Fitting a nanobody to an actinomycete Rieske subunit

How can a binder grip a surface where greasy side chains lie among charged ones? This site on the actinomycete cytochrome bc1 complex Rieske iron-sulfur subunit mixes leucine and valines with several acids and an arginine, across strands and loops. Covering the nonpolar groups risks burying charges without partners.

Target: MGLGLLAACSTGGDGGPRATPGGPLVALADVPVGGSVAVTTAAGDRIVVAQPTAGRVVAFSAICTHMRCTVAPDGELLRCPCHGSVFEAATGAVVDGPATEPLRAHPVRVEGDGVVEAST

Starting nanobody: EVQLVESGGGLVQAGESLRLSCAASGSISGALAVGWYRQPPGKQREGVAAIYKSGSTYYAESVKGRFAISKANAKNTVYLQMNSLRPEDTAVYYCKVYIGGRSYWGQGTQVTVSS

The two are predicted to dock like this:
């Protein structure tokens, strides 16, 4: 089906492009201020990285808390395609159900020009 | 703290139309989501329609093509145009606004559609 060249091994389907091991999750400049982008970590975790205000980043699991579909960015919101749950990108809080629990936080920080996972 | 007051409900015959209004006591221009839910008799409250700040809309499958949500930010009002009404649309309809990290709900307006 619509395969590109051999590079069609991209796995950016549900969860966004997969980060390179040892590299950043995403370039800071690629995260919309007031919005978010989908990223898959090198370990395979599907997350969204949001930039609520310039230079400040947060991230959450992209796994919807209702039925574990993958949420997609939609401006300041995240929308679950399965049953229409909606979350606030800046906080992971539920905006519209049927989900009732917020998205799980995924700690990140800015390092240089990129966004990286923050370990404690 | 936003207060929401719904109006426009009533009794109508199947196939007729109603327009619901939801007046907000304060500005809703910063709301991330505005929308309508309904609670049919003896059932759980369910989402009907929403407008998100991005411009995206949501409609429950049962109302697509029949209902239209809109808002007038200058009037702090959310509307639901309900066309081709059916008996299964009978419910209490609630307005909801998500703003400032909180959900605010109206007290509801009854819509009854007789066959």
């Amino acid at each position: 089906m619509g395969l590109g060249l051999l590079a069609a091994c991209s796995t950016g389907g549900d969860g966004g492009p997969r980060a390179t091991p040892g590299g950043p999750l995403v370039a800071l400049a690629d995260v919309p201020v007031g919005g978010s982008v989908a990223v898959t970590t090198a370990a395979g975790d599907r997350i969204v990285v949001a930039q609520p205000t310039a230079g400040r980043v947060v991230a959450f699991s992209a796994i919807c808390t209702h039925m574990r579909c993958t949420v997609a960015p939609d401006g300041e919101l995240l929308r679950c395609p399965c049953h229409g749950s909606v979350f606030e990108a800046a906080t992971g809080a539920v905006v519209d159900g049927p989900a009732t629990e917020p998205l799980r936080a995924h700690p990140v920080r800015v390092e240089g020009d990129g966004v990286v996972e923050a370990s404690t | 703290e936003v207060q929401l007051v719904e109006s426009g409900g009533g009794l109508v015959q199947a196939g007729e139309s109603l327009r619901l209004s939801c007046a907000a006591s304060g500005s809703i221009s910063g709301a991330l989501a505005v929308g309508w839910y309904r609670q049919p008799p003896g059932k759980q409250r369910e989402g009907v329609a929403a407008i998100y700040k991005s411009g995206s809309t949501y409609y429950a499958e049962s109302v697509k093509g029949r209902f239209a949500i809109s808002k007038a930010n200058a009037k702090n009002t959310v509307y639901l145009q309900m066309n081709s009404l059916r008996p299964e649309d009978t419910a209490v309809y609630y307005c909801k606004v998500y703003i400032g990290g909180r959900s605010y709900w109206g007290q509801g307006t009854q819509v009854t559609v007789s066959s």

All structures and binding effects here are computed by a model, not measured. Each round mutates the template, the best nanobody so far, and is judged against it. Numbering runs sequentially along each chain, not by an antibody scheme.

Problem: What do A33L in CDR1 and S103K in CDR3 do together?

Solution: They are predicted to strengthen binding, and both enter the template. The old side chains only graze the target. Now binder L33 rests against target V95 and D96, while binder K103 contacts target V95 and hydrogen-bonds to the V94 backbone. These gains apparently outweigh two hydrogen bonds lost from CDR2, though neither mutation can be credited alone.

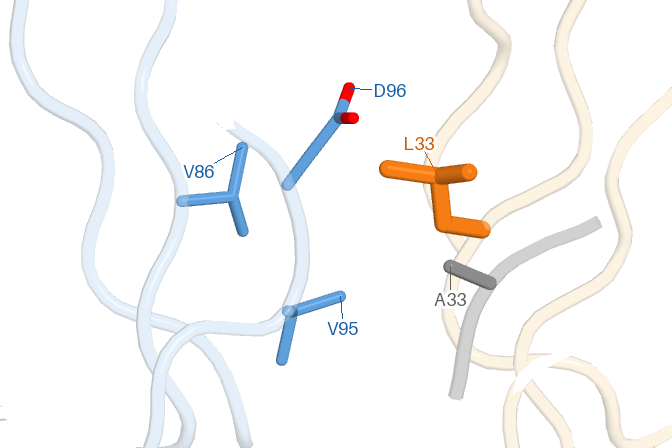
A33L beside target V86, V95 and D96, with the old side chain gray, the new orange and target residues blue. Throughout, dashed lines are the polar contacts of just the one model drawn; the discussion ignores those that don't recur across predictions.

Problem: How does K103V fare?

Solution: Predicted binding is much weaker, so lysine stays. Valine loses both the bond to target V94 and the packing on V95, probably because it is short and its side chain cannot hydrogen-bond.

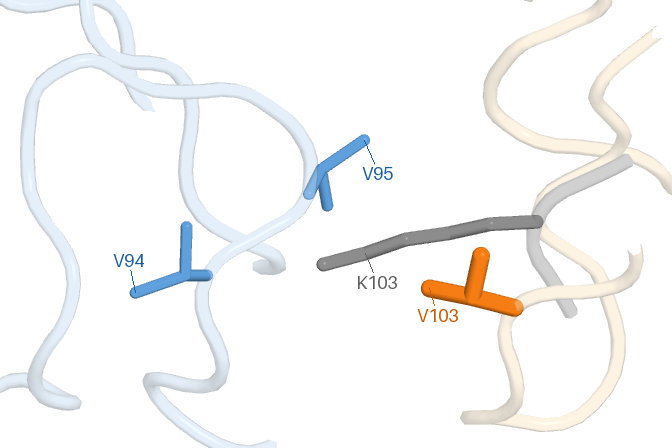
K103V with target V94 and V95.

Problem: What follows from Y58H in CDR2?

Solution: The mutant is inferior by the score and is dropped. Tyrosine lies against target H83 and G84, whereas histidine makes no lasting contact. Its smaller ring may not reach them.

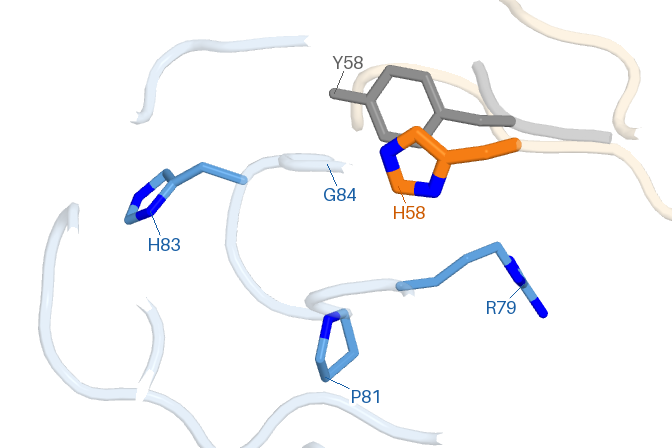
Y58H with target R79, H83 and G84.

Problem: How do Y52R and Y58F, both in CDR2, compare?

Solution: The pair is expected to reduce affinity and is not kept. Binder F58 preserves the packing on target H83 and G84. Binder R52 still touches target L77 and R79 but loses V86 and brings positive charge near R79. Repulsion is plausible, although this round does not isolate it.

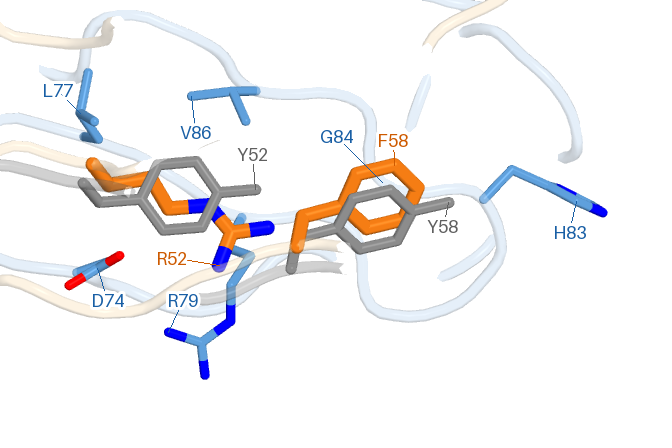
Y52R and Y58F with target L77, R79, H83, G84 and V86.

Problem: What is the effect of K103N?

Solution: Predicted binding is stronger, and asparagine joins the template. The hydrogen bond moves from the backbone of target V94 to that of V95, while binder positions 33 and 103 stop packing on V95. A compact amide may suit this backbone better than flexible lysine, while offering polarity that valine lacks. In this template, binder Y58 also bonds to the target H83 backbone.

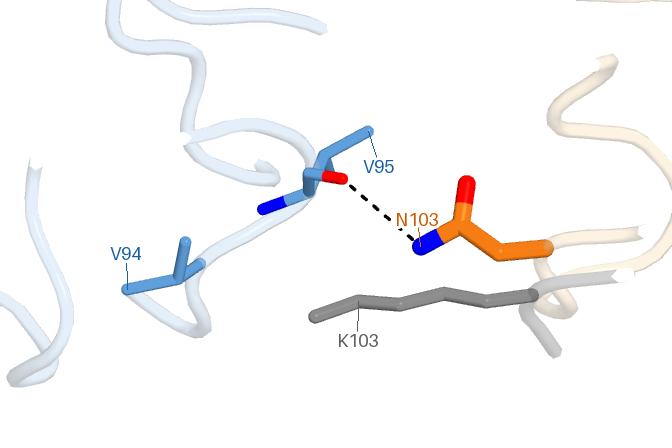
K103N with target V94 and V95.

Problem: What happens with S29A in CDR1 plus Y58K?

Solution: This is a poorer predicted binder, and the template stands. Binder position 29 has no stable contact either way. Binder K58 trades tyrosine's contacts for a bond to the target G84 backbone and a salt bridge with D96. Meanwhile, binder S54 and N103 lose their hydrogen bonds, which may offset the new pairing.

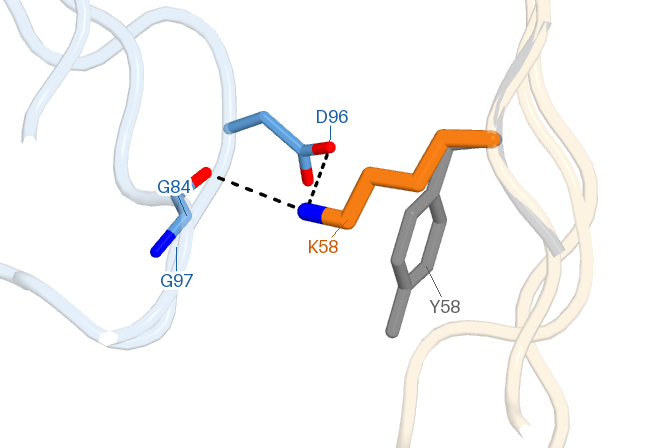
Y58K with target G84, D96 and G97, the old binder overlaid on the new pose.

Problem: What about Y58L with K96H in CDR3?

Solution: They are predicted to weaken binding greatly and are discarded. The model finds no reliable pose, so new contacts are unknown. Binder K96 normally salt-bridges target D96 and bonds to the V95 backbone. Mostly neutral histidine would replace it poorly, but losing the ring at binder position 58 may matter too.

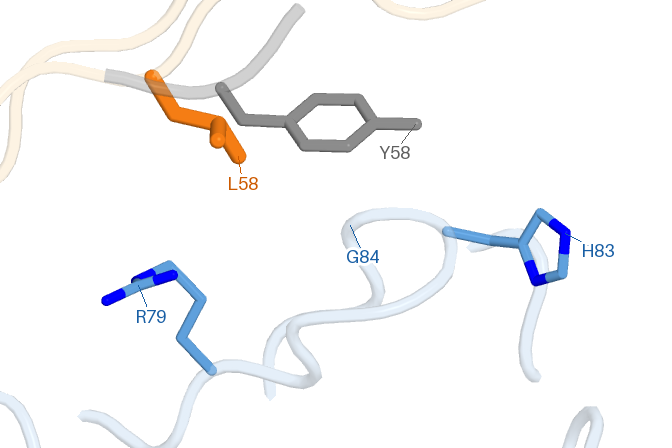
Y58L with target R79, H83 and G84.

Problem: What does Y58K do alone?

Solution: It is inferior by the score, so tyrosine remains. Lysine again reaches target G84 and D96 but leaves H83, while binder L33 loses target V86 and binder S54 loses target D74. The added salt bridge seemingly cannot repay the ring's fit.

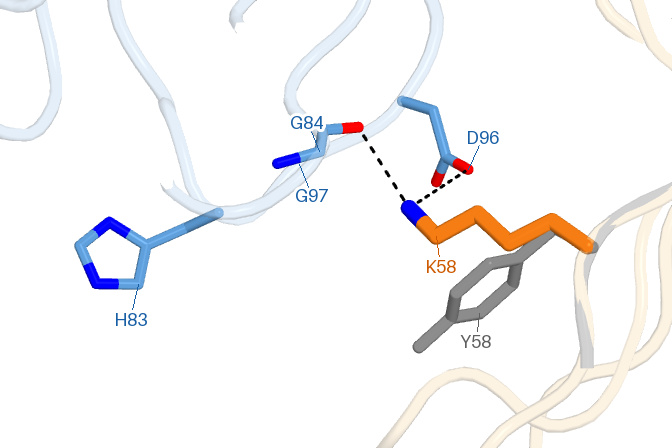
Y58K with target H83, G84 and D96, the old binder overlaid on the new pose.

Problem: How does Y52M combine with K96R?

Solution: The combination is expected to reduce affinity sharply and is set aside. Binder R96 retains lysine's interactions. Binder M52 keeps target L77 and R79 but misses V86, and binder N103 loses its backbone bond. These losses may contribute, but do not clearly explain so large a drop.

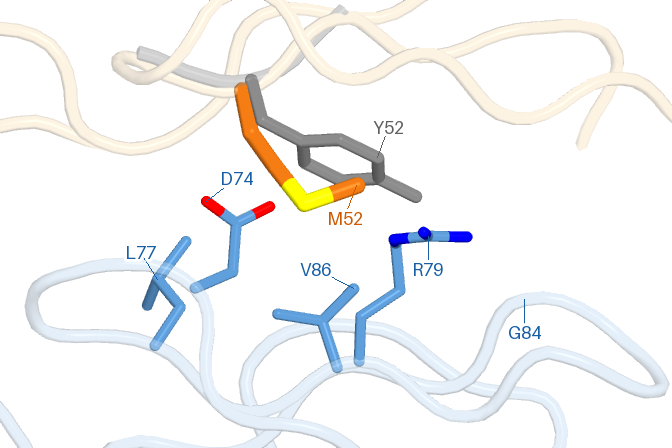
Y52M with target L77, R79 and V86.

Problem: Where do L33E and N103S lead?

Solution: Predicted binding is far weaker, with no dependable pose, and neither is retained. Glutamate would put negative charge where leucine packs on target V86 and acidic D96. Serine may be too short to bond to the target V95 backbone. Either could be responsible.

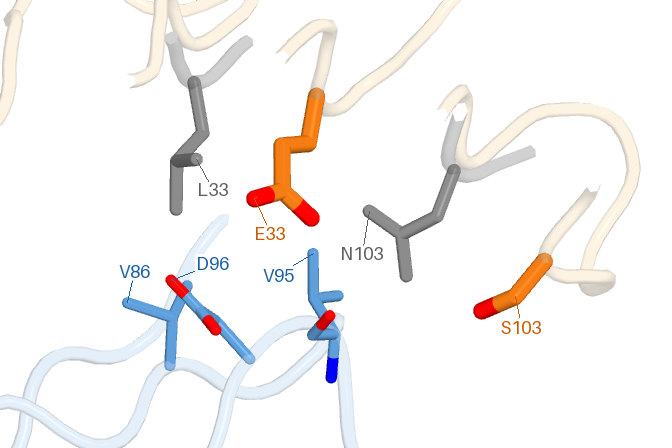
L33E and N103S with target V86, V95 and D96.

Problem: What does Y52D change?

Solution: It gives a much poorer predicted binder and is dropped. Aspartate forms a salt bridge with target R79, but sits near acidic D74 and gives up tyrosine's packing on L77, R79 and V86. The pose shifts, and binder S54 and Y58 lose their former hydrogen bonds. Broad coverage seems more valuable here than charge pairing.

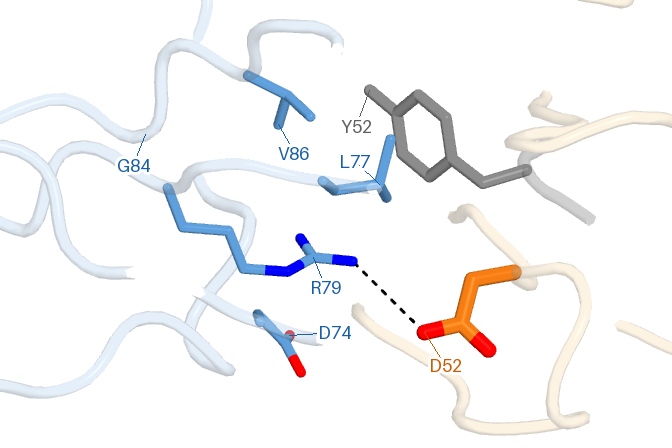
Y52D with target D74, L77, R79 and V86.

Problem: How does L32G in CDR1 perform?

Solution: It is far inferior by the score, so leucine stays. No credible pose emerges. Glycine removes the side chain that lies against target E76 and L77, and may also loosen the binder's loop.

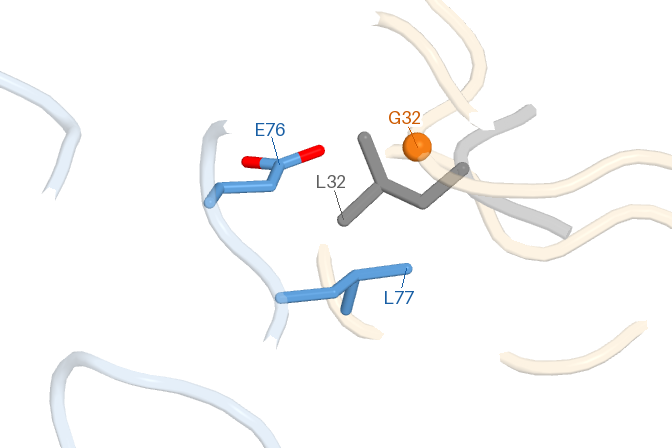
L32G with target E76 and L77.

Problem: What comes of T57D in CDR2?

Solution: The mutation is predicted to weaken binding and is not adopted. Threonine only brushes target R79, and aspartate finds no consistent partner. Neighboring binder Y58 loses its bond and packing with target H83, suggesting an indirect cost.

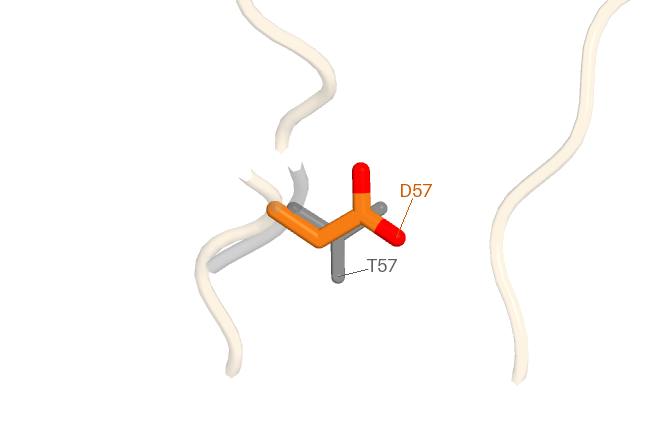
T57D with the old binder overlaid on the new pose and no target residue close enough to draw.

Problem: What is the result of Y98W in CDR3?

Solution: Expected affinity falls steeply, and the template is unchanged. Tryptophan spreads over target A93, V94 and V95 but forfeits tyrosine's hydrogen bond to E88. Binder Y58 and N103 also lose their backbone bonds, so the larger ring may disturb the wider fit.

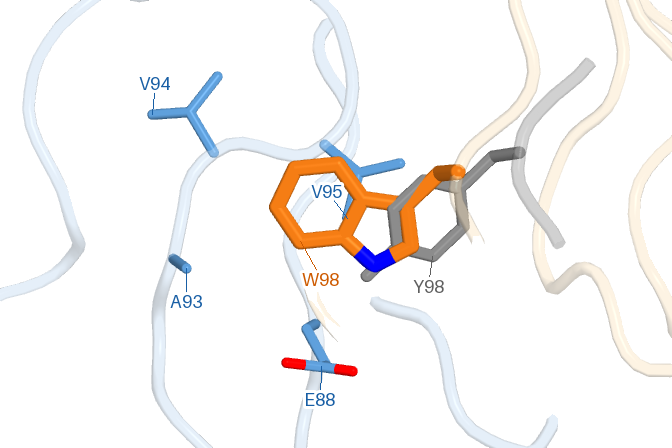
Y98W with target E88, A93, V94 and V95.

Problem: How do L33F and K96S fare together?

Solution: Predicted binding is much weaker, and both are discarded. Without a trustworthy pose, the cause is uncertain. Phenylalanine may crowd leucine's place against target V86 and D96, while serine cannot supply lysine's salt bridge to target D96.

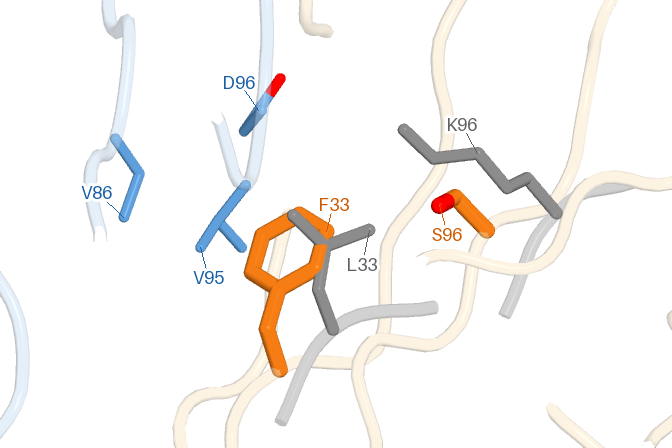
L33F and K96S with target V86, V95 and D96.

Problem: What do L33K and S54R in CDR2 produce?

Solution: They make a far poorer predicted binder and are not kept. Positive charges might seem suited to target D96 and D74, yet no convincing pose forms. Lysine may replace leucine poorly against target V86, or arginine may be too bulky where serine bonds to target D74.

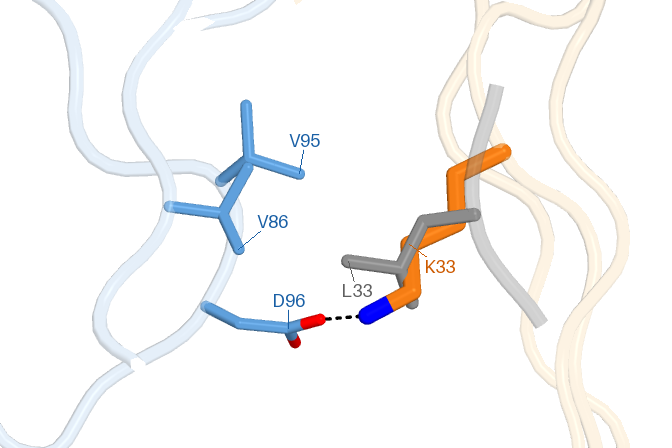
L33K with target V86, V95 and D96.

The best design overall comes from round five and carries A33L and S103N relative to the start. Its predicted binding is far stronger than the starting nanobody's, with moderate confidence in the modelled interface.

Final nanobody: EVQLVESGGGLVQAGESLRLSCAASGSISGALLVGWYRQPPGKQREGVAAIYKSGSTYYAESVKGRFAISKANAKNTVYLQMNSLRPEDTAVYYCKVYIGGRNYWGQGTQVTVSS

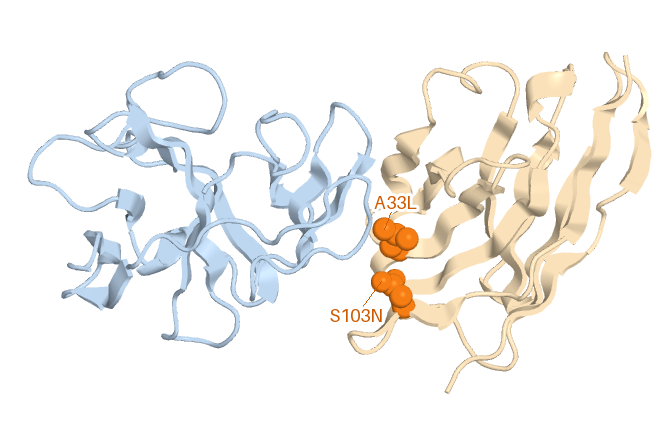
The final complex, with the target pale blue, the binder pale orange and side chains differing from the start as orange spheres.

The predictions favor close packing supported by well-placed polar groups. Binder L32 covers target E76 and L77, and binder L33 covers target V86 and D96. Tyrosine suits three binder positions: 52 across target L77, R79 and V86, 58 against H83 and G84, and 98 against V95 with a bond to E88.

Among polar contacts, the predictions favor asparagine at binder position 103 for the target V95 backbone. Binder K96 bonds there too and, with binder Y37, engages target D96. Binder K53 and S54 meet target E76 and D74, respectively. Support for binder L33, S54 and K96 comes only from paired mutations, and Y37 and K53 are untested.

In the binder, the predictions argue against glycine at 32, aspartate at 57, tryptophan at 98, valine at 103, and trading the rings at 52 or 58 for salt bridges.